# Editing a nanobody against a TIGR02301 family protein

The target is a TIGR02301 family protein from Hyphomicrobiales.

Target sequence: MSSHVVAQVQTIAPPASETEKPAPYDDRLGRLSELIGAIHYLRNLCNAQGEPEWRKSLSELLDRETSAEPKRRARLTAAYNRGYRSFASVYTTCTAAAVRAEENYRNEGATLAAEITARYGN

Starting nanobody, numbered sequentially along the chain: QVQLQESGGGLVQPGGSLRLSCAASGRISSNSFMSWFRQAPGKEREFVAVALGRSGFTFYADSVQGRFTVSRDDAKNTVYLQMNSLKPEDTAVYYCAILNFDTRAEPPRYWGQGTQVTVSA

Co-folded model of the target and the binder:
């Protein structure tokens, strides 16, 4: 008898989704995560050596030492994955256009990080 | 609860180098944004560079890309800005800023007092 048991991994989400409050920077942080995903894809496409594993890089960016914010973490992770996957459908080889796209997204990321730092927080 | 102290500014000739330091006292989260901004006389404060969290993602203003390097030493609670190939237009007061993502609602942001960098012949 062949048993094909697919164990369903049930993650227990913390109840913090009802206590998470939106931050004014959330849209910008989401876009920044998306850009980092795209940049990692484009760097891997054009320079396979020297790039760390992109998923570990996202986890380090989103680490929260003092709070449990699983909903925000999930949204930012999804944005990162969208960025990575969206550009995989457009850039399949390292062309001059892919190099320029990485440069442009790096510059947009700089603008967003600057805005988050300068305009948000108390 | 975080205080920042910049150092390393000074007078340097064009083409020269300086290394700025920003020492933080207090608790710095692992996902903080550690940034450098600058303000020249009569101009708005402008972004220079940022190190994002422990992963070491860095972004730079287009005007300094390739010449400046930001880095962080979490053991010393310090962010650095290595400035090479300095030009007269880099003359400014340089400010360190930290956005500390260790709260849920409003992350605290801290600014240093600034350190003067002057690039002139």
């Amino acid at each position: 008898m062949s048993s094909h048991v697919v164990a369903q991994v049930q993650t227990i989400a913390p109840p913090a989704s009802e206590t998470e409050k939106p931050a004014p920077y959330d849209d910008r942080l989401g876009r920044l995560s998306e850009l980092i995903g795209a940049i990692h894809y484009l760097r891997n496409l054009c320079n396979a050596q020297g790039e760390p594993e992109w998923r570990k890089s996202l986890s380090e960016l989103l680490d929260r030492e003092t709070s449990a914010e699983p909903k925000r973490r999930a949204r930012l992770t999804a944005a990162y994955n969208r960025g990575y996957r969206s550009f995989a459908s457009v850039y399949t080889t390292c062309t001059a256009a892919a190099v320029r796209a990485e440069e442009n997204y790096r510059n947009e990321g700089a603008t967003l990080a600057a805005e988050i730092t300068a305009r948000y927080g108390n | 609860q975080v205080q920042l102290q910049e150092s390393g500014g000074g007078l340097v000739q064009p083409g020269g180098s300086l290394r700025l330091s920003c020492a933080a006292s207090g608790r710095i989260s692992s996902n903080s944004f550690m940034s450098w901004f600058r303000q020249a006389p009569g101009k708005e404060r402008e972004f220079v560079a940022v190190a994002l969290g422990r992963s070491g993602f860095t972004f730079y203003a287009d005007s300094v890309q390739g010449r400046f390097t930001v880095s962080r030493d979490d053991a010393k609670n310090t962010v650095y800005l290595q400035m090479n190939s300095l030009k007269p237009e880099d003359t400014a007061v340089y400010y360190c800023a930290i956005l500390n993502f260790d709260t849920r609602a409003e992350p605290p942001r801290y600014w240093g007092q600034g350190t003067q960098v002057t690039v002139s012949a």

Nothing here is measured; every structure and every change in binding comes from computation.

## Design 1: L99S and R109M

With L99S and R109M in CDR3, computed binding goes down sharply. L99 lies against target I116, while R109 hydrogen-bonds to the backbone of target A118 and Y120. The edited nanobody has no reliable placement, perhaps because it gives up both a nonpolar contact and a polar anchor. The starting sequence remains the parent.

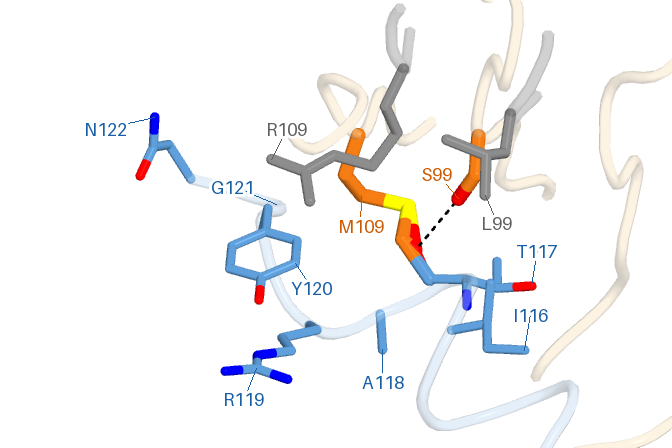
L99S and R109M near target I116, A118 and Y120, with old side chains gray, new ones orange and target residues blue. Only one of the repeated predictions is pictured each time, with dashes for its possible hydrogen bonds; the description keeps to bonds found in a majority of the models.

## Design 2: F33W and E106S

F33W and E106S are predicted to stabilize the complex. In CDR1, tryptophan keeps phenylalanine's contacts with target L32, A113 and I116 and adds L29, so the larger ring plausibly fills this hydrophobic patch better. In CDR3, residue 106 goes from grazing target P24 to resting on N122. The pose also shifts, and neither edit can claim the gain alone. Both enter the parent.

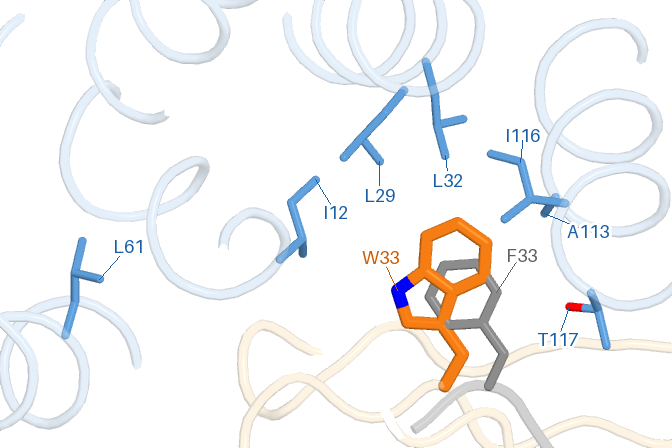
F33W among target L29, L32, A113 and I116.

## Design 3: T103P and P107N

T103P and P107N send computed binding steeply down. P103 finds target E69, where threonine had no stable partner. But N107 loses proline's packing on target Y25 and its main-chain hydrogen bond with N122, and the nanobody shifts. Moving a proline may reshape CDR3. The parent stays.

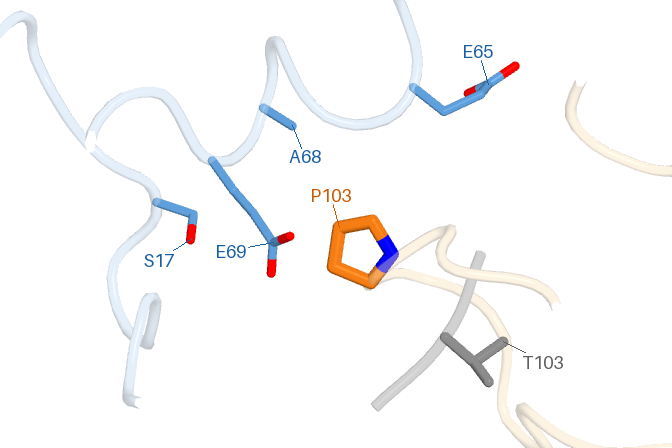
T103P near target E65 and E69.

## Design 4: S55Y and A105F

After S55Y and A105F, computed binding is essentially unchanged. Y55 in CDR2 keeps a backbone hydrogen bond to target S57 and adds K56 and E60. F105 reaches target K21 and A23, where alanine only brushed P24 and Y25. Binder F59 loses target I36, which may offset the added surface. Neither edit is kept.

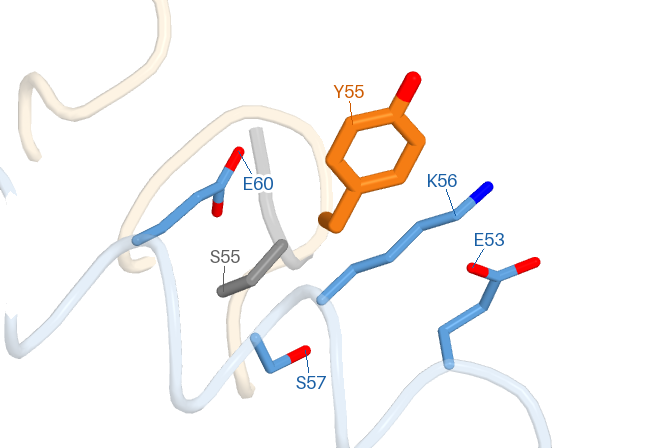
S55Y beside target K56, S57 and E60, with the old binder laid onto the new pose.

## Design 5: F57I and A105G

Computed binding goes up with F57I and A105G. The branched I57 in CDR2 keeps target I36 but trades the ring's contacts with H40 and E51 for P52, W54 and S57. G105 makes a backbone hydrogen bond to target Y25, perhaps helped by glycine's flexibility. Either could explain the gain, and both are carried forward.

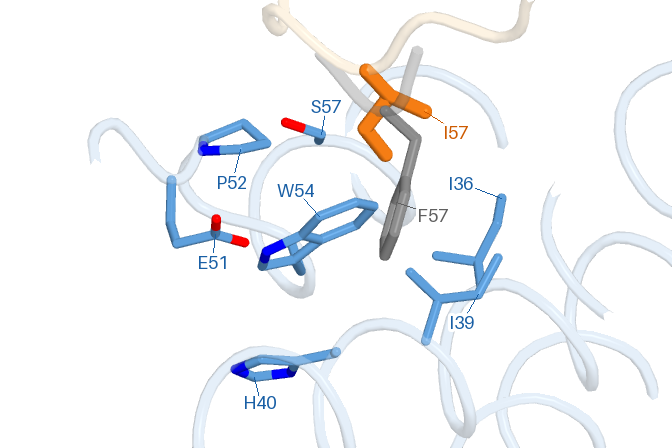
F57I among target I36, H40, W54 and S57.

## Design 6: S29Y and S55G

The pair S29Y and S55G is predicted to stabilize the complex. Y29 in CDR1 lies against target R64, which serine hardly reached; aromatic rings suit arginine's flat end. G55 gives up serine's side-chain contacts with target S57 but retains the backbone hydrogen bond, and binder F59 regains target I36. This becomes the parent.

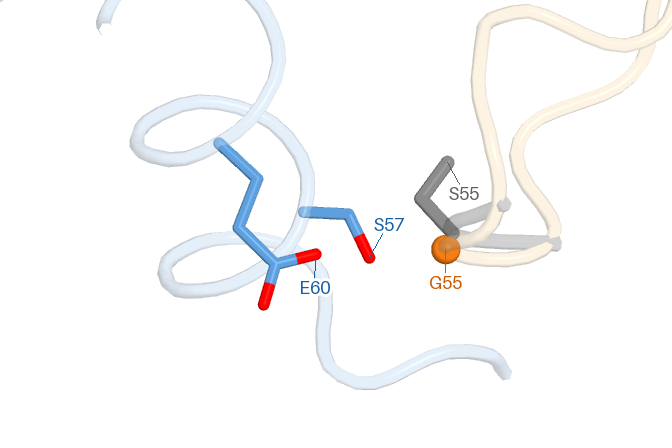
S55G beside target S57 and E60.

## Design 7: L52Y and G56E

L52Y and G56E in CDR2 are predicted to destabilize the complex severely. Y52 keeps target L61, adds L29 and hydrogen-bonds to E65, while E56, replacing a barely engaged glycine, forms a salt bridge with target R64. However, binder Y29 loses that arginine and N31 its hydrogen bond to the target L61 backbone. The new contacts may displace better ones. The parent stands.

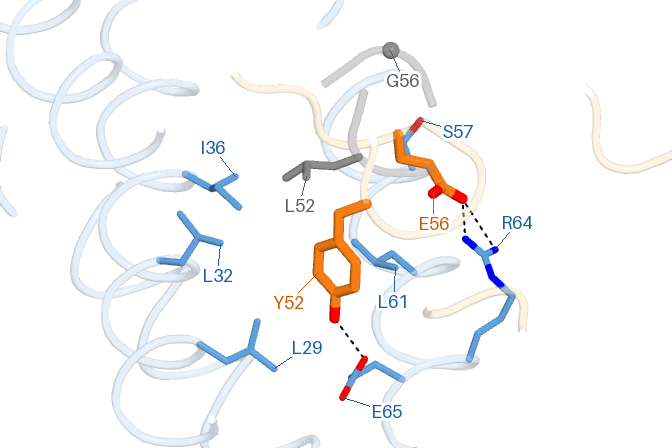
L52Y and G56E near target L61, R64 and E65.

## Design 8: N31E and F101L

With N31E and F101L, computed binding goes down. E31 swaps asparagine's hydrogen bond to the target L61 backbone for a salt bridge with R64; a charged glutamate cannot donate that bond. L101 still touches target Y25 and E65, though without an aromatic face. Both edits are dropped.

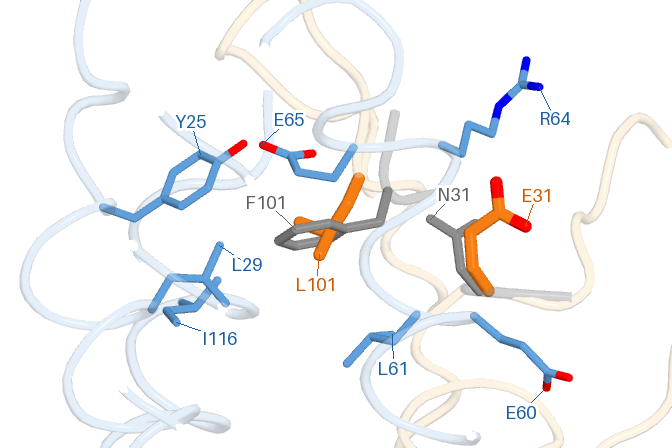
N31E and F101L near target Y25, L61, R64 and E65.

## Design 9: I57T and D102Q

I57T and D102Q also lower computed binding. T57 hydrogen-bonds to target S57 and keeps W54, but loses I36, as does binder F59. Q102 has no lasting contact, where aspartate grazed target R64. Polar bonds may be poor compensation for covering I36. The parent is unchanged.

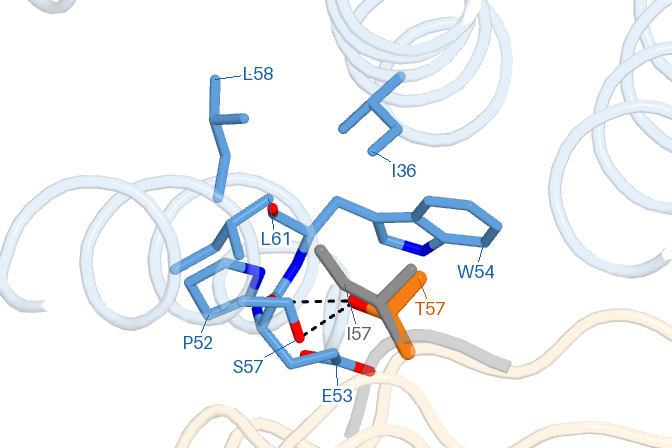
I57T near target I36, W54 and S57.

## Design 10: F59Y and P107D

A large predicted destabilization follows F59Y and P107D. Y59 keeps target L32, R106, G109 and A110 but loses I36 and I39, suggesting that a hydroxyl fits poorly among these nonpolar side chains. D107, like N107 earlier, loses target Y25 and the backbone bond with N122. Neither is retained.

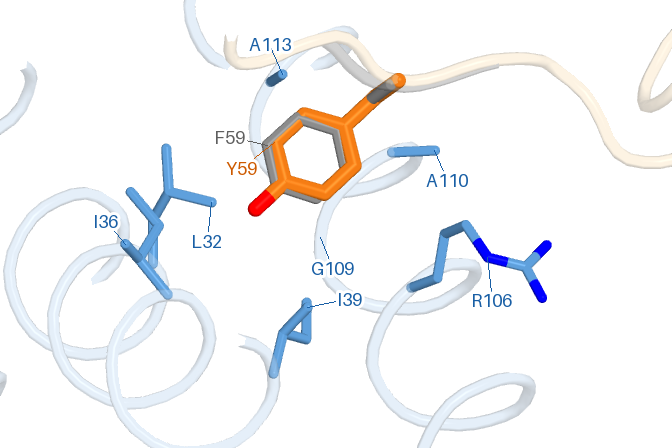
F59Y among target L32, I36, I39 and A110.

## Design 11: N31Y and S35N

N31Y and S35N leave computed binding about level. Y31 still packs against target L61 and R64, but hydrogen-bonds to R64 instead of the L61 backbone. N35 bonds to target T117, which serine scarcely touched. Binder Y29 loses target R64, and binder Q65 its bond to target R106, so gains and losses may cancel. The parent stays.

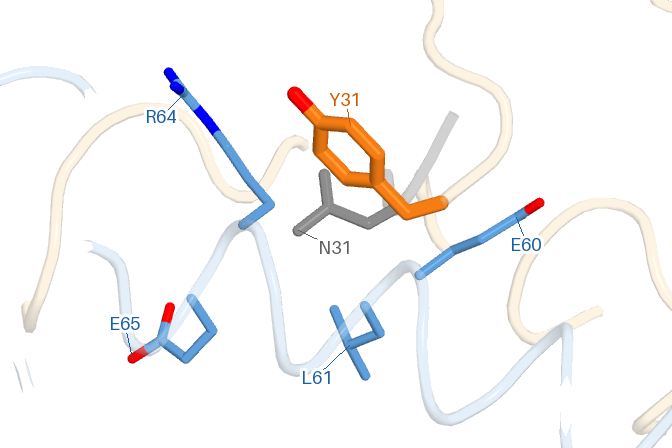
N31Y beside target L61 and R64.

## Design 12: L52F and F59G

Computed binding goes far down with L52F and F59G. F52 touches target L61 just as leucine did. G59 abandons the ring's broad contact with target L32, I36, I39, R106, G109 and A110, merely skimming the surface, and the pose shifts. The vacated space is the likelier cause. Both edits are discarded.

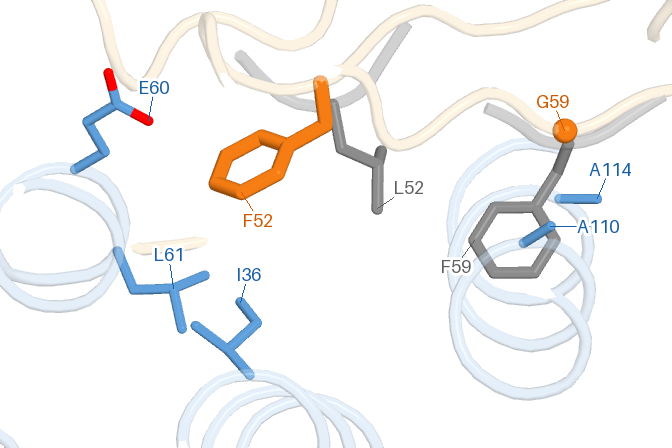
L52F and F59G near target I36, L61 and A110, with the old binder laid onto the new pose.

## Design 13: L52R and G55S

L52R and G55S are predicted to destabilize the complex greatly. R52 still meets target L61, but brings a charge to a hydrophobic surface. S55 touches target S57 without glycine's backbone bond, while binder N31 loses target L61 and W33 loses L29. Earlier parents tolerated S55, which points toward the arginine. The parent holds.

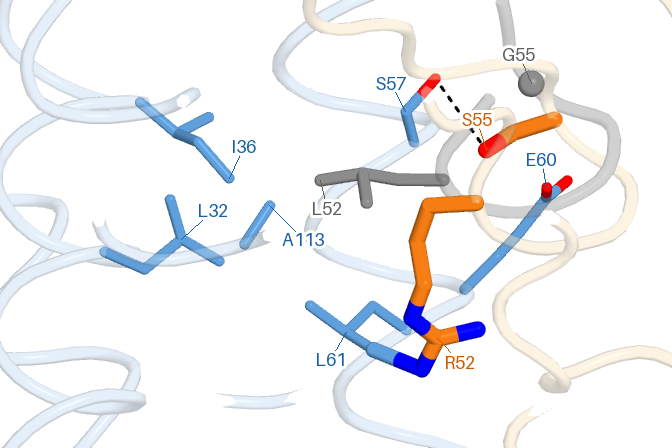
L52R and G55S near target S57 and L61.

## Design 14: G53Y and F101H

G53Y and F101H bring computed binding down markedly. Y53 reaches target S57 and E60, where glycine only brushed L61, but binder N31 and G55 lose their hydrogen bonds, possibly through crowding. The more polar H101 bonds to target E65 and lets go of Y25. Neither edit goes forward.

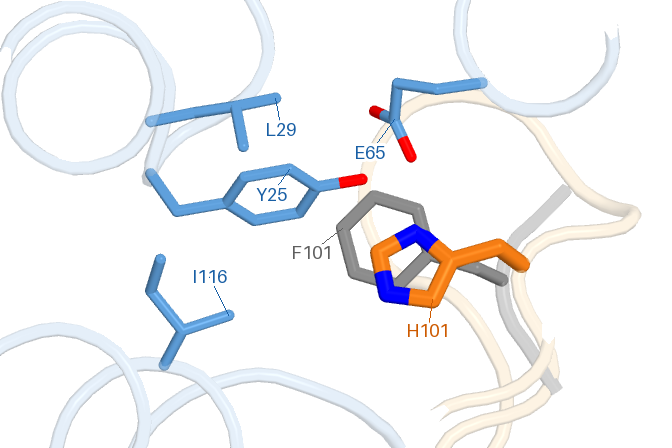
F101H near target Y25 and E65.

## Design 15: N31P and G53F

With N31P and G53F, the predicted destabilization is large. P31 keeps target L61 and R64 but has no hydrogen to donate to the L61 backbone. F53 settles on target S57 and L61, while binder Y29 loses target R64 and F59 loses I36. Again, a ring at 53 may crowd its neighbors. The parent remains.

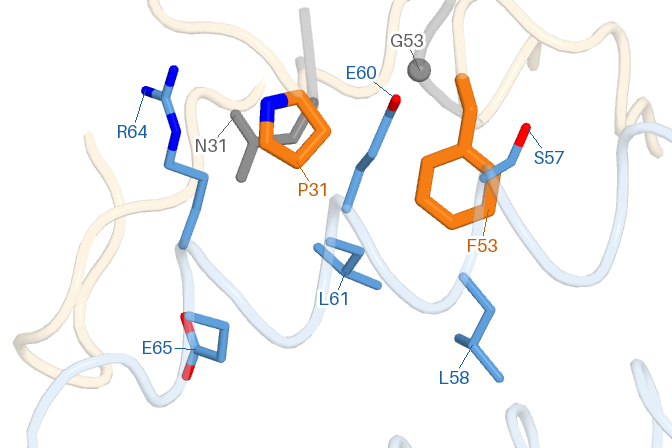
N31P and G53F near target S57, L61 and R64.

## Design 16: Y29R and R109Y

Y29R and R109Y drive computed binding well down. R29 no longer touches target R64, plausibly because like charges repel. Y109 keeps a hydrogen bond to the target T117 backbone but loses the one to A118, and binder P107 loses its bond with target N122. Arginine seems better suited to these backbone carbonyls. Both edits are dropped.

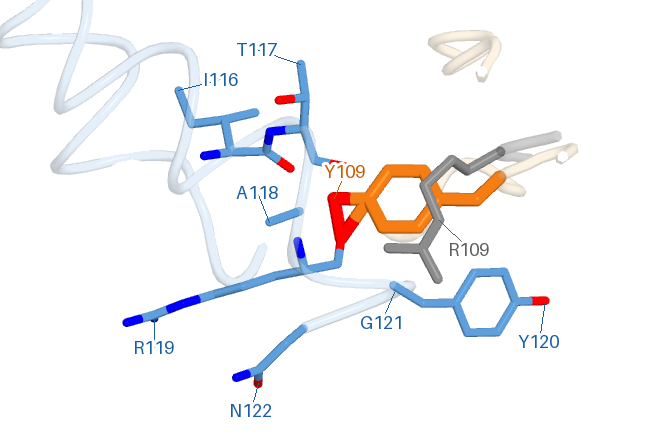
R109Y near target T117, A118 and Y120.

## Design 17: G55P and P108V

Computed binding goes down with G55P and P108V. P55 keeps the backbone bond to target S57 and adds E53; V108 grazes target N122 as proline did. Binder N31 loses its hydrogen bond and F59 loses target I36, though the edited residues' own contacts do not explain why. The parent is kept.

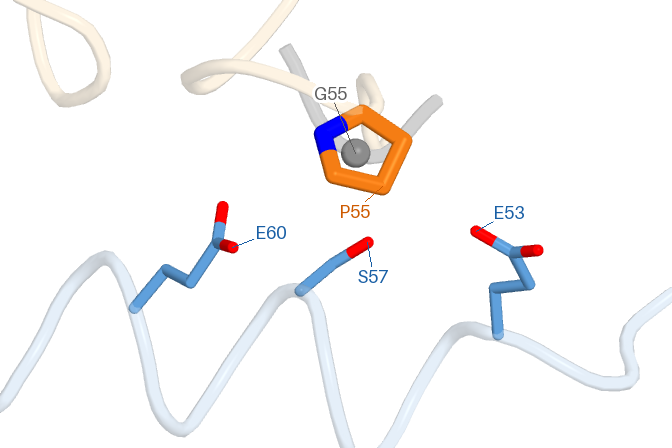
G55P beside target E53 and S57.

## Design 18: G55E and L99S

G55E and L99S are predicted to destabilize the complex strongly. E55 loses the backbone bond to target S57, perhaps repelled by nearby target E53 and E60. S99 gives up target I116, and framework F47 loses target A110. Both designs containing L99S fare badly, although neither isolates it. The parent stays.

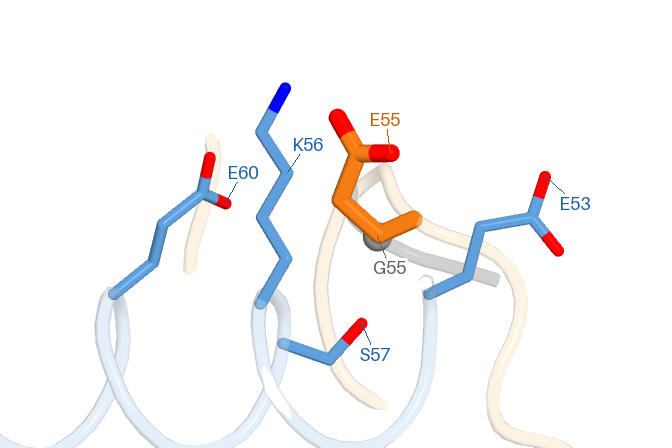
G55E near target E53, S57 and E60.

## What the target wants

The best overall is design 6, carrying S29Y, F33W, S55G, F57I, A105G and E106S. Its interface is confidently modelled, and its computed binding is far above the start's.

Final sequence: QVQLQESGGGLVQPGGSLRLSCAASGRIYSNSWMSWFRQAPGKEREFVAVALGRGGITFYADSVQGRFTVSRDDAKNTVYLQMNSLKPEDTAVYYCAILNFDTRGSPPRYWGQGTQVTVSA

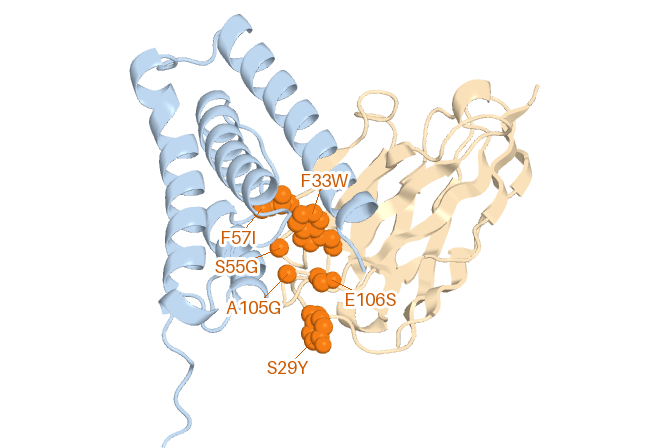
The whole final complex, with the target pale blue, the binder pale orange and side chains that differ from the start as orange spheres.

With edits always paired, individual preferences remain inferences. The predictions favor nonpolar side chains against the target's helices: W33 on L29, L32, A113 and I116; F59 on L32, I36 and I39; I57 on I36 and W54; L52 on L61; and L99 on I116. Framework F37 and F47 extend this surface to target T117, A110 and A114.

Around that core, they favor Y29 against target R64, F101 and P107 against target Y25, and hydrogen bonds from N31, G55, P107 and R109 to target L61, S57, N122 and T117/A118, respectively. Binder position 31 can also accommodate tyrosine, at least alongside N35.

The predictions disfavor larger residues at binder 52, rings at 53, polar replacements at 57, 59 and 99, and removing P107 or R109. Added salt bridges bring no predicted gain here when existing packing or backbone bonds are lost.